The target was Mediator complex subunit 22 from Mucorales, possibly a single domain of it.

Target sequence: MNNASQQSATRPMLQHMEDQYNKRIDDDITKLVDCFSDIIKIGEVRSSESLLGLIKELKQYLLLNDTKTLTSLTEQRSTALTTQTAEIKTTIQDLRKEVTAAIYDMESVYYRSLTD

Starting minibinder sequence: MLELLIALAKSMPGFTPDDQKKIEEAADEAYRPTKEAEDDPDDDEKRRKANIGILDLMEAILEAYIKKKNS

Backbone model:
């Protein structure tokens, strides 16, 4: 199974998840508003604290499921990883050359002092 | 929905000036996303921003309410 085939199947799944997510969010907000005045009229602090917790959780879901933000962050991370990997590989290659050259230089100095 | 929340907040006496300011700021910040989503109801991003604004306003009202009840 290649990555292109999985990505093609993943794209329709992501759009379906977005549609289900948006519908659930709209339904949940409608429910929260419908309950809001009743909870406040009752005056129960525990029910109000529970509602506040649900509101904060729902806000986190909205922030985490921003599809445009998630796609942009994923692309930025992929680009950064590619760049960092290339820099590390180049750095390792340069270091090997420097160490090899230093070993040869040290061996040359050492053998000269022995023959002298 | 925004108007309902504003009306509920106005019906609730006894908020501190700081809490009333937070509620008013949250209502002001929710106004533009709500209007943009009403003008373009098929835009999922505008609806998401409007929903966040509504939740921010509900949060400000509830935090003020809980603070008042606990004082």
């Amino acid at each position: 199974m290649n990555n292109a085939s999985q990505q093609s199947a993943t794209r329709p799944m992501l759009q379906h998840m977005e549609d289900q997510y948006n519908k659930r969010i709209d339904d949940d907000i409608t429910k929260l508003v419908d309950c809001f005045s009743d909870i406040i009229k009752i005056g129960e602090v525990r029910s109000s604290e529970s509602l506040l917790g649900l509101i904060k959780e729902l806000k986190q879901y909205l922030l985490l499921n921003d599809t445009k933000t998630l796609t942009s962050l994923t692309e930025q991370r992929s680009t950064a990883l590619t760049t960092q990997t290339a820099e590390i590989k180049t750095t390792i290659q340069d270091l090997r050359k420097e160490v090899t050259a230093a070993i040869y230089d040290m061996e040359s100095v050492y053998y000269r002092s022995l023959t002298d | 929905m925004l108007e309902l929340l504003i009306a509920l907040a106005k019906s609730m006496p006894g908020f501190t000036p700081d809490d009333q300011k937070k509620i008013e700021e949250a209502a002001d910040e929710a106004y533009r996303p709500t209007k943009e989503a009403e003008d373009d109801p098929d835009d999922d991003e505008k609806r998401r921003k409007a929903n966040i604004g509504i939740l921010d306003l509900m949060e400000a009202i509830l935090e003020a309410y809980i603070k008042k009840k606990n004082s």

All structures and binding outcomes described here were computed predictions, not measurements.

## Round 1: L5A, I52L, E59F

Together, L5A, I52L and E59F weakened predicted binding and were dropped. Originally, binder Leu5 lay against target Phe36, and binder Ile52 against target Leu62 and Leu63. Binder Glu59 contacted target Leu52 and Lys56 and formed a salt bridge with target Lys59. The variant could not be placed reliably on the target, so its new contacts were unknown.

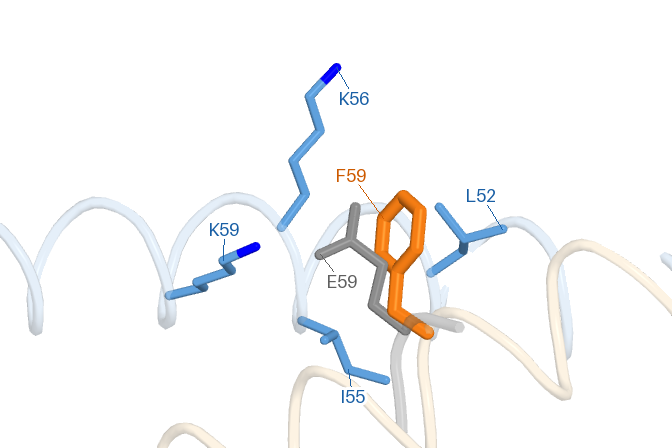
E59F is shown with the old side chain in gray, the new one in orange, and target Leu52, Ile55, Lys56 and Lys59 in blue. Throughout, dashed lines are the polar contacts of just the one model drawn; the text counts only contacts that most of the models share.

## Round 2: E59W, L62F, E63L

The E59W, L62F and E63L variant reduced modelled binding relative to the starting design and was set aside. Binder Leu62 had sat among target Phe36, Ser48, Leu51 and Leu52, while the two glutamates paired with target Lys59 and Lys56. No dependable complex emerged. Crowding by the aromatic rings and removal of both charges may have contributed.

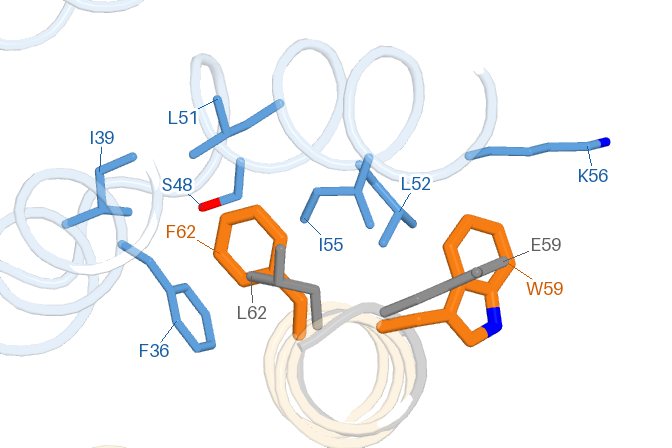
L62F and E59W are shown near target Phe36, Leu51, Leu52 and Lys56.

## Round 3: Y65R, N70D

With Y65R and N70D, predicted affinity seemed about the same, and the starting design was retained. Binder Tyr65 had hydrogen-bonded to the backbone of target Ile40. Arginine still contacted target Ile40 and Gly43, but bonded instead to target Ser48 and the backbone of Gly43 and Glu44. Binder Asp70 lost the asparagine's marginal contacts. The added hydrogen bonds brought no evident net gain.

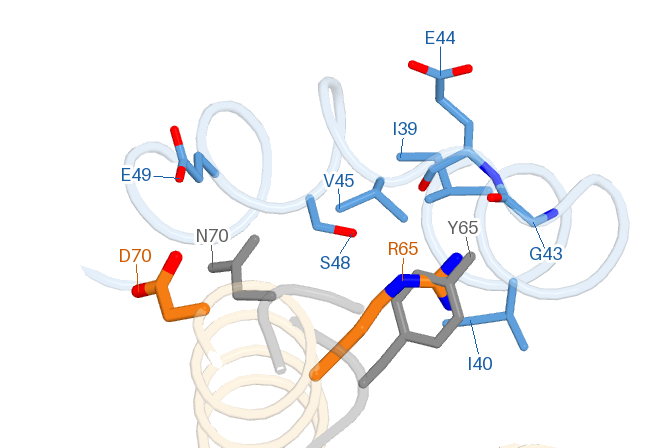
Y65R and N70D are shown with target Ile40, Gly43, Glu44, Ser48 and Glu49.

## Round 4: M58E, E59H, E63G

Computed binding after M58E, E59H and E63G was far worse than that of the starting design, which stayed in place. Binder Met58 had nestled among target Leu32, Val33, Phe36 and Ile55. The variant had no trustworthy binding position. Burying a carboxylate in that hydrophobic patch was probably costly, although the two glutamates that paired with target lysines also disappeared.

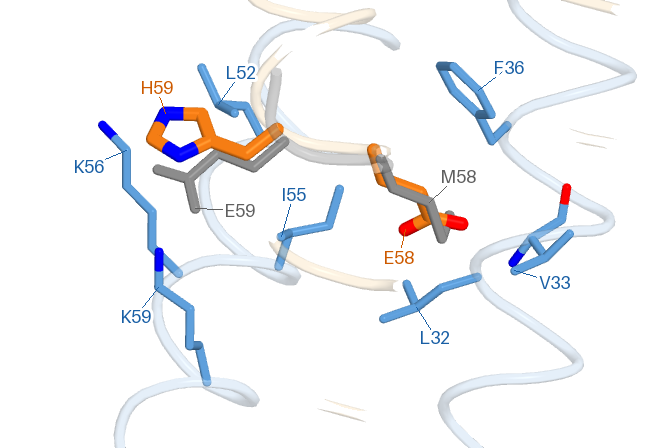
M58E and E59H are shown with target Leu32, Val33, Phe36, Ile55 and Lys59.

## Round 5: L8T, M58Y, E59F

L8T, M58Y and E59F were predicted to weaken binding and were not kept. Binder Thr8 held target Phe36 but lost Ser37. Binder Tyr58 kept the methionine's partners and added a hydrogen bond to the backbone of target Leu32. Binder Phe59 reached target Ile55 but gave up the salt bridge to Lys59, and binder Glu63 lost target Leu52 and Lys56. The losses apparently outweighed the gains, which included contacts elsewhere with target Val33 and Asn65.

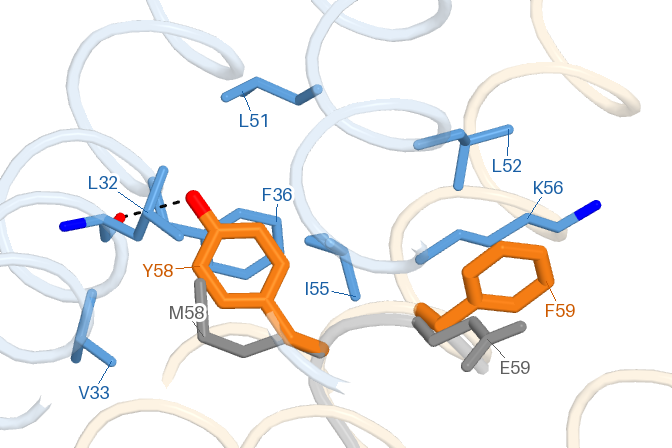
M58Y and E59F are shown against target Leu32, Phe36, Leu52, Ile55 and Lys56.

## Round 6: R47K, I61S, L62K

The R47K, I61S and L62K variant sharply reduced predicted binding and was discarded. Binder Arg47 had formed a salt bridge with target Asp26, and binder Ile61 and Leu62 had both rested on target Phe36. The new arrangement was uncertain. A charge in the largely hydrophobic site of binder Leu62 was a plausible cause, though it was not tested alone.

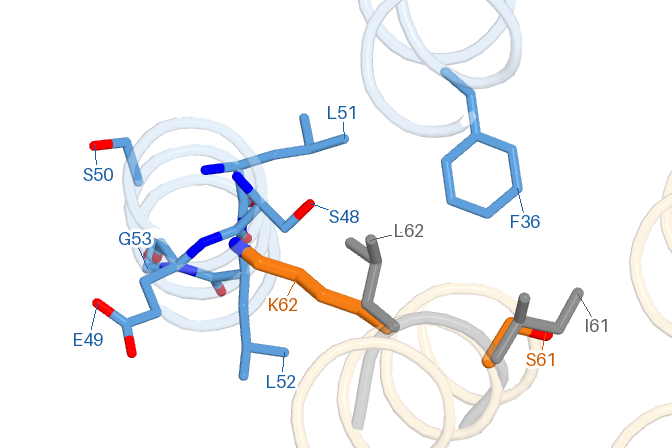
L62K and I61S are overlaid on the earlier design's pose, near target Phe36, Ser48, Leu51 and Leu52.

## Round 7: L4I, I52A, N70Y

The modelled affinity of the L4I, I52A and N70Y variant appeared unchanged, so the starting design remained. Binder position 4 only grazed target Val33, before and after. Binder Ala52 gave up most of the contact with target Leu62 and Leu63, while binder Tyr70 settled against target Val45 and Glu49, hydrogen-bonding to the latter. The loss and gain may have cancelled, or both may have been minor.

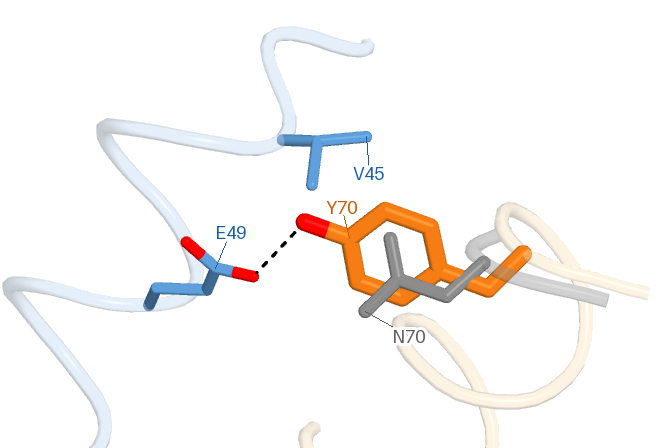
N70Y is shown beside target Val45 and Glu49.

## Round 8: I54A, L62E

After I54A and L62E, predicted binding was far worse than that of the starting design, and neither was retained. Binder Ile54 had only brushed target Ile29, whereas binder Leu62 was well embedded in the interface. No reliable complex was obtained, but as with lysine, a charge beside target Phe36, Leu51 and Leu52 seemed the likelier problem.

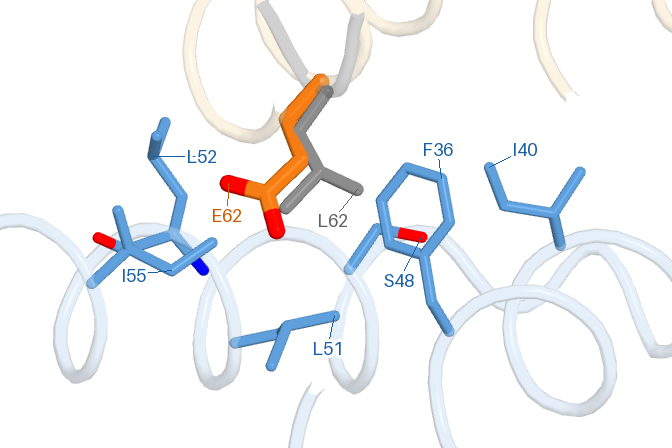
L62E is superimposed on the earlier design's pose, among target Phe36, Ser48, Leu51 and Leu52.

## Round 9: L4S, M12S, E63Q

L4S, M12S and E63Q left computed binding essentially as it was and were not adopted. Binder position 4 stayed peripheral, and binder Ser12 scarcely reached target Ile40, where methionine had packed. Binder Gln63 still lay against target Leu52 but lost the salt bridge to Lys56, suggesting that this charge pair was dispensable.

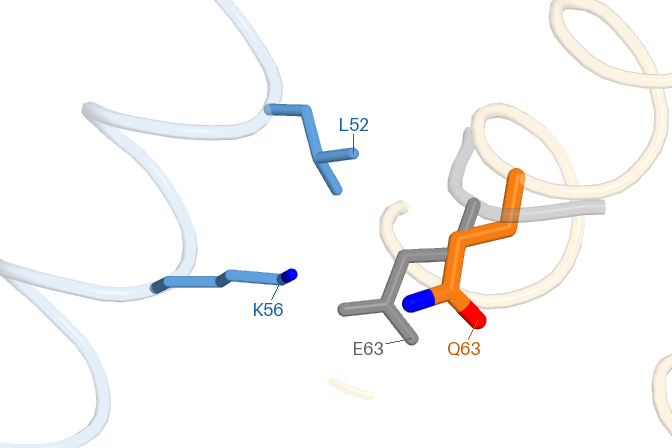
E63Q is shown with target Leu52 and Lys56.

## Round 10: L5I, E29N, Y65L

The L5I, E29N and Y65L variant greatly improved predicted binding and became the best design so far. Binder Ile5 kept target Phe36 and added Val33, while binder position 29 remained outside the interface. Binder Leu65 lost the tyrosine's backbone hydrogen bond and only skimmed target Ile40, Val45 and Ser48.

Elsewhere, binder Leu8 gained contact with target Ile40, and binder Asp44 came near the like-charged target Glu18. Closer hydrophobic packing by the binder's first helix may explain the gain, but no mutation was tested separately.

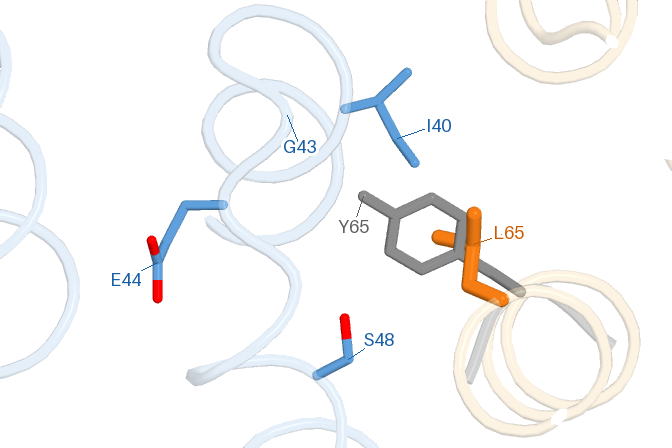
Y65L is shown with target Ile40, Gly43, Glu44 and Ser48.

## Round 11: R48I, I52L, M58Q

With R48I, I52L and M58Q, expected affinity was lower than that of the best design so far, and the mutations were dropped. Binder Ile48 lost the arginine's hydrogen bond to the backbone of target Leu62, while binder Leu52 added contacts with target Lys59 and Leu63. Binder Gln58 kept target Phe36 and Ile55 but lost Leu32 and Val33, suggesting that a polar amide suited this patch less well than methionine.

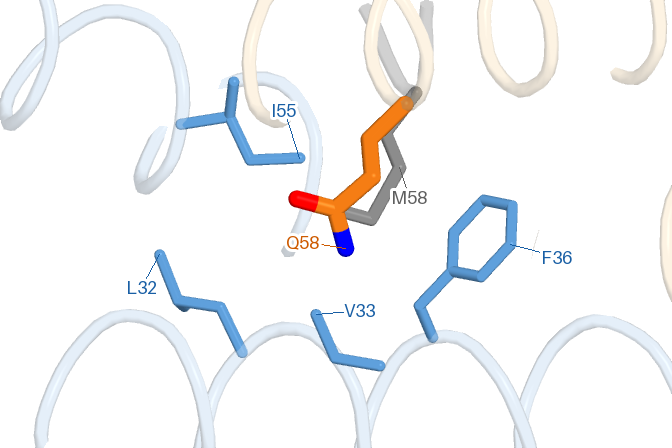
M58Q is shown among target Leu32, Val33, Phe36 and Ile55.

## Round 12: M12F, E59M

Modelled binding after M12F and E59M was on par with that of the best design so far, which was retained. Binder Phe12 made only glancing contact with target Ile40. Binder Met59 kept target Leu52 and Lys56 and traded the Lys59 salt bridge for contact with target Ile55. Binder Glu63 also lost its salt bridge. Neither charge pair appeared essential here, perhaps because flexible hydrophobic packing compensated.

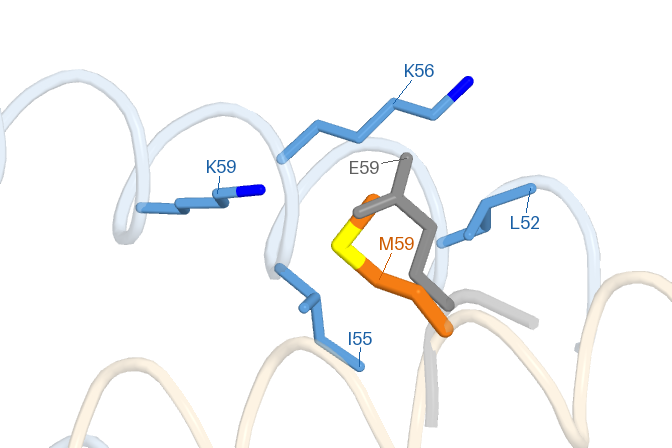
E59M is shown with target Leu52, Ile55, Lys56 and Lys59.

## Round 13: S11K, K69Y

S11K and K69Y made little difference to predicted binding and were not carried forward. Binder Lys11 lost the serine's faint contact with target Ile40. Binder Tyr69 rested on target Val45 as lysine had, so this site seemed to accept either an aromatic ring or an aliphatic chain.

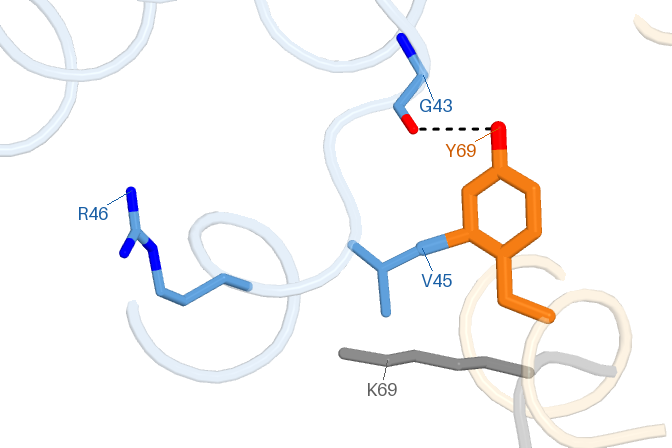
K69Y is shown near target Gly43, Val45 and Arg46.

## Round 14: M12I, I61T

The M12I and I61T variant improved computed binding and became the best design so far. Binder Ile12 contacted target Ile40 and binder Thr61 contacted target Phe36, just as their predecessors had. These unchanged partners did not explain the gain or reveal which mutation produced it.

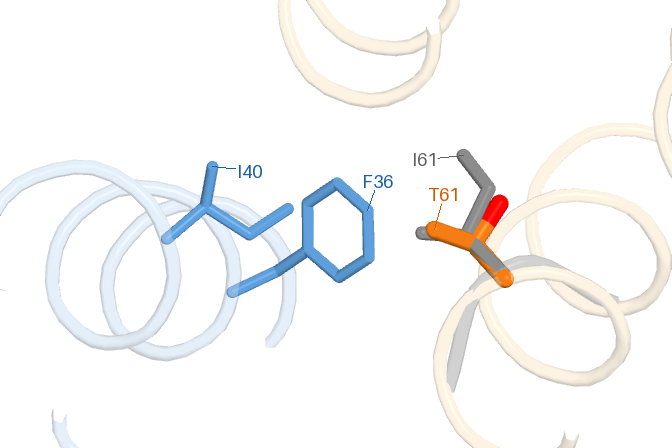
I61T is shown with target Phe36 and Ile40.

## Round 15: L4Y, L8Q

The predicted affinity of the L4Y and L8Q variant seemed level with that of the best design so far, and neither mutation was kept. Binder Tyr4 engaged target Val33 more fully and hydrogen-bonded to Ser37. Binder Gln8 retained target Ile40 but lost the leucine's contacts with target Phe36, Ser37 and Lys41. The two effects may have offset each other.

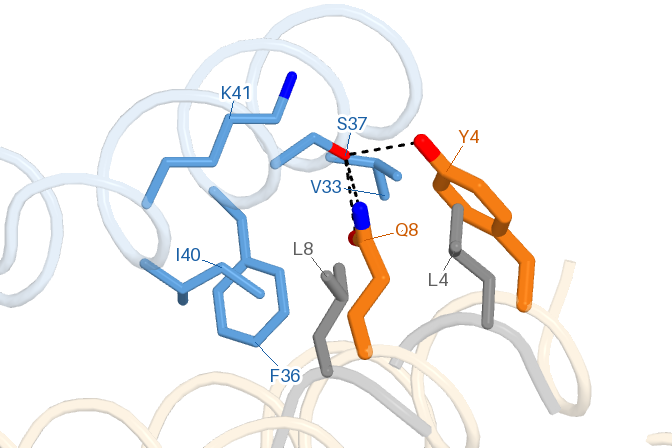
L8Q and L4Y are shown along target Val33, Phe36, Ser37, Ile40 and Lys41.

## Round 16: M58D, T61L

After M58D and T61L, modelled binding was far worse than that of the best design so far, and both were rejected. Both binder positions had contacted target Phe36, and the variant could not be positioned with confidence. As with glutamate, a charge replacing binder Met58 probably conflicted with the hydrophobic patch, although an effect of T61L could not be excluded.

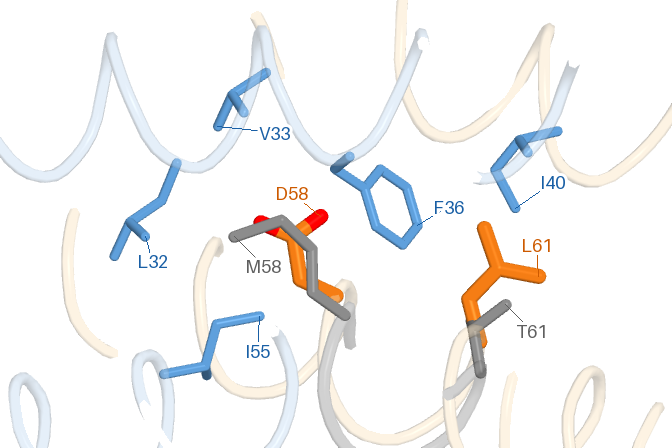
M58D and T61L are shown with target Leu32, Val33, Phe36, Ile40 and Ile55.

## Round 17: M1F, E59K, L62M

M1F, E59K and L62M greatly weakened predicted binding and were discarded. Binder Phe1 added target Thr30 to its contacts, and binder Met62 added target Ile39 and Ile40. However, E59K removed a salt bridge and placed a positive charge near target Lys56 and Lys59. Binder Glu63 also lost its salt bridge, and binder Met58 lost target Ile55. Since uncharged methionine had been tolerated at binder position 59, repulsion was a plausible contributor.

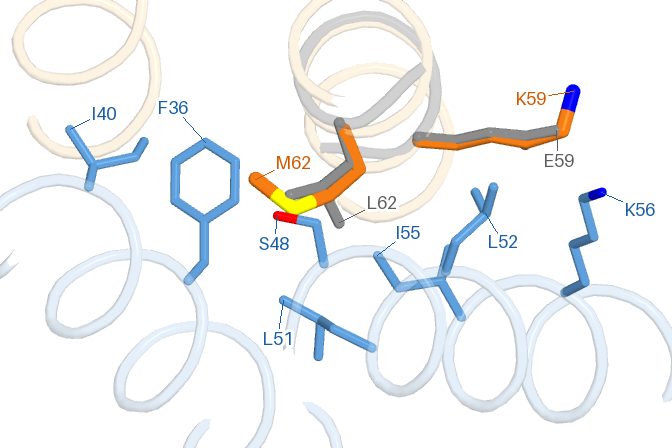
L62M and E59K are shown near target Phe36, Ile40, Leu52, Ile55 and Lys56.

## Final design

The best design overall came from round 14. It carried L5I, M12I, E29N, I61T and Y65L, had a confidently modelled interface, and was predicted to bind far better than the starting design.

Final sequence: MLELIIALAKSIPGFTPDDQKKIEEAADNAYRPTKEAEDDPDDDEKRRKANIGILDLMEATLEALIKKKNS

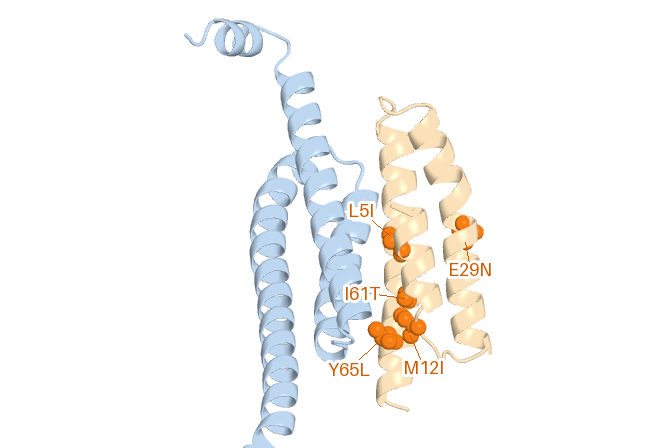
The whole final complex is shown with the target in pale blue, the binder in pale orange, and side chains that differ from the start as orange spheres.

## What the predictions favored

The predictions favored a hydrophobic center, with binder Met58 and Leu62 covering target Phe36 and its aliphatic neighbors. Every variant that replaced either fared worse, and far worse whenever the replacement was charged, although other mutations were always present. Binder Ile5, Leu8 and Ile12 extended the packing from target Val33 to Ile40. The gains came from groups of uncharged replacements, one including binder Ile5 and Leu65, the other pairing Ile12 with Thr61.

Around this center, the favored design paired binder Arg47 with target Asp26, binder Asp56 and Glu59 with target Lys59, and binder Glu63 with target Lys56. Variants with methionine at binder position 59 or glutamine at 63 held level, as did those altering positions 4, 11, 69 and 70.

In the binder, the predictions argued against charged, polar or aromatic side chains at position 58, departures from leucine at 62, and lysine or aromatic rings at 59. Extra contacts or hydrogen bonds did not by themselves signal better predicted binding.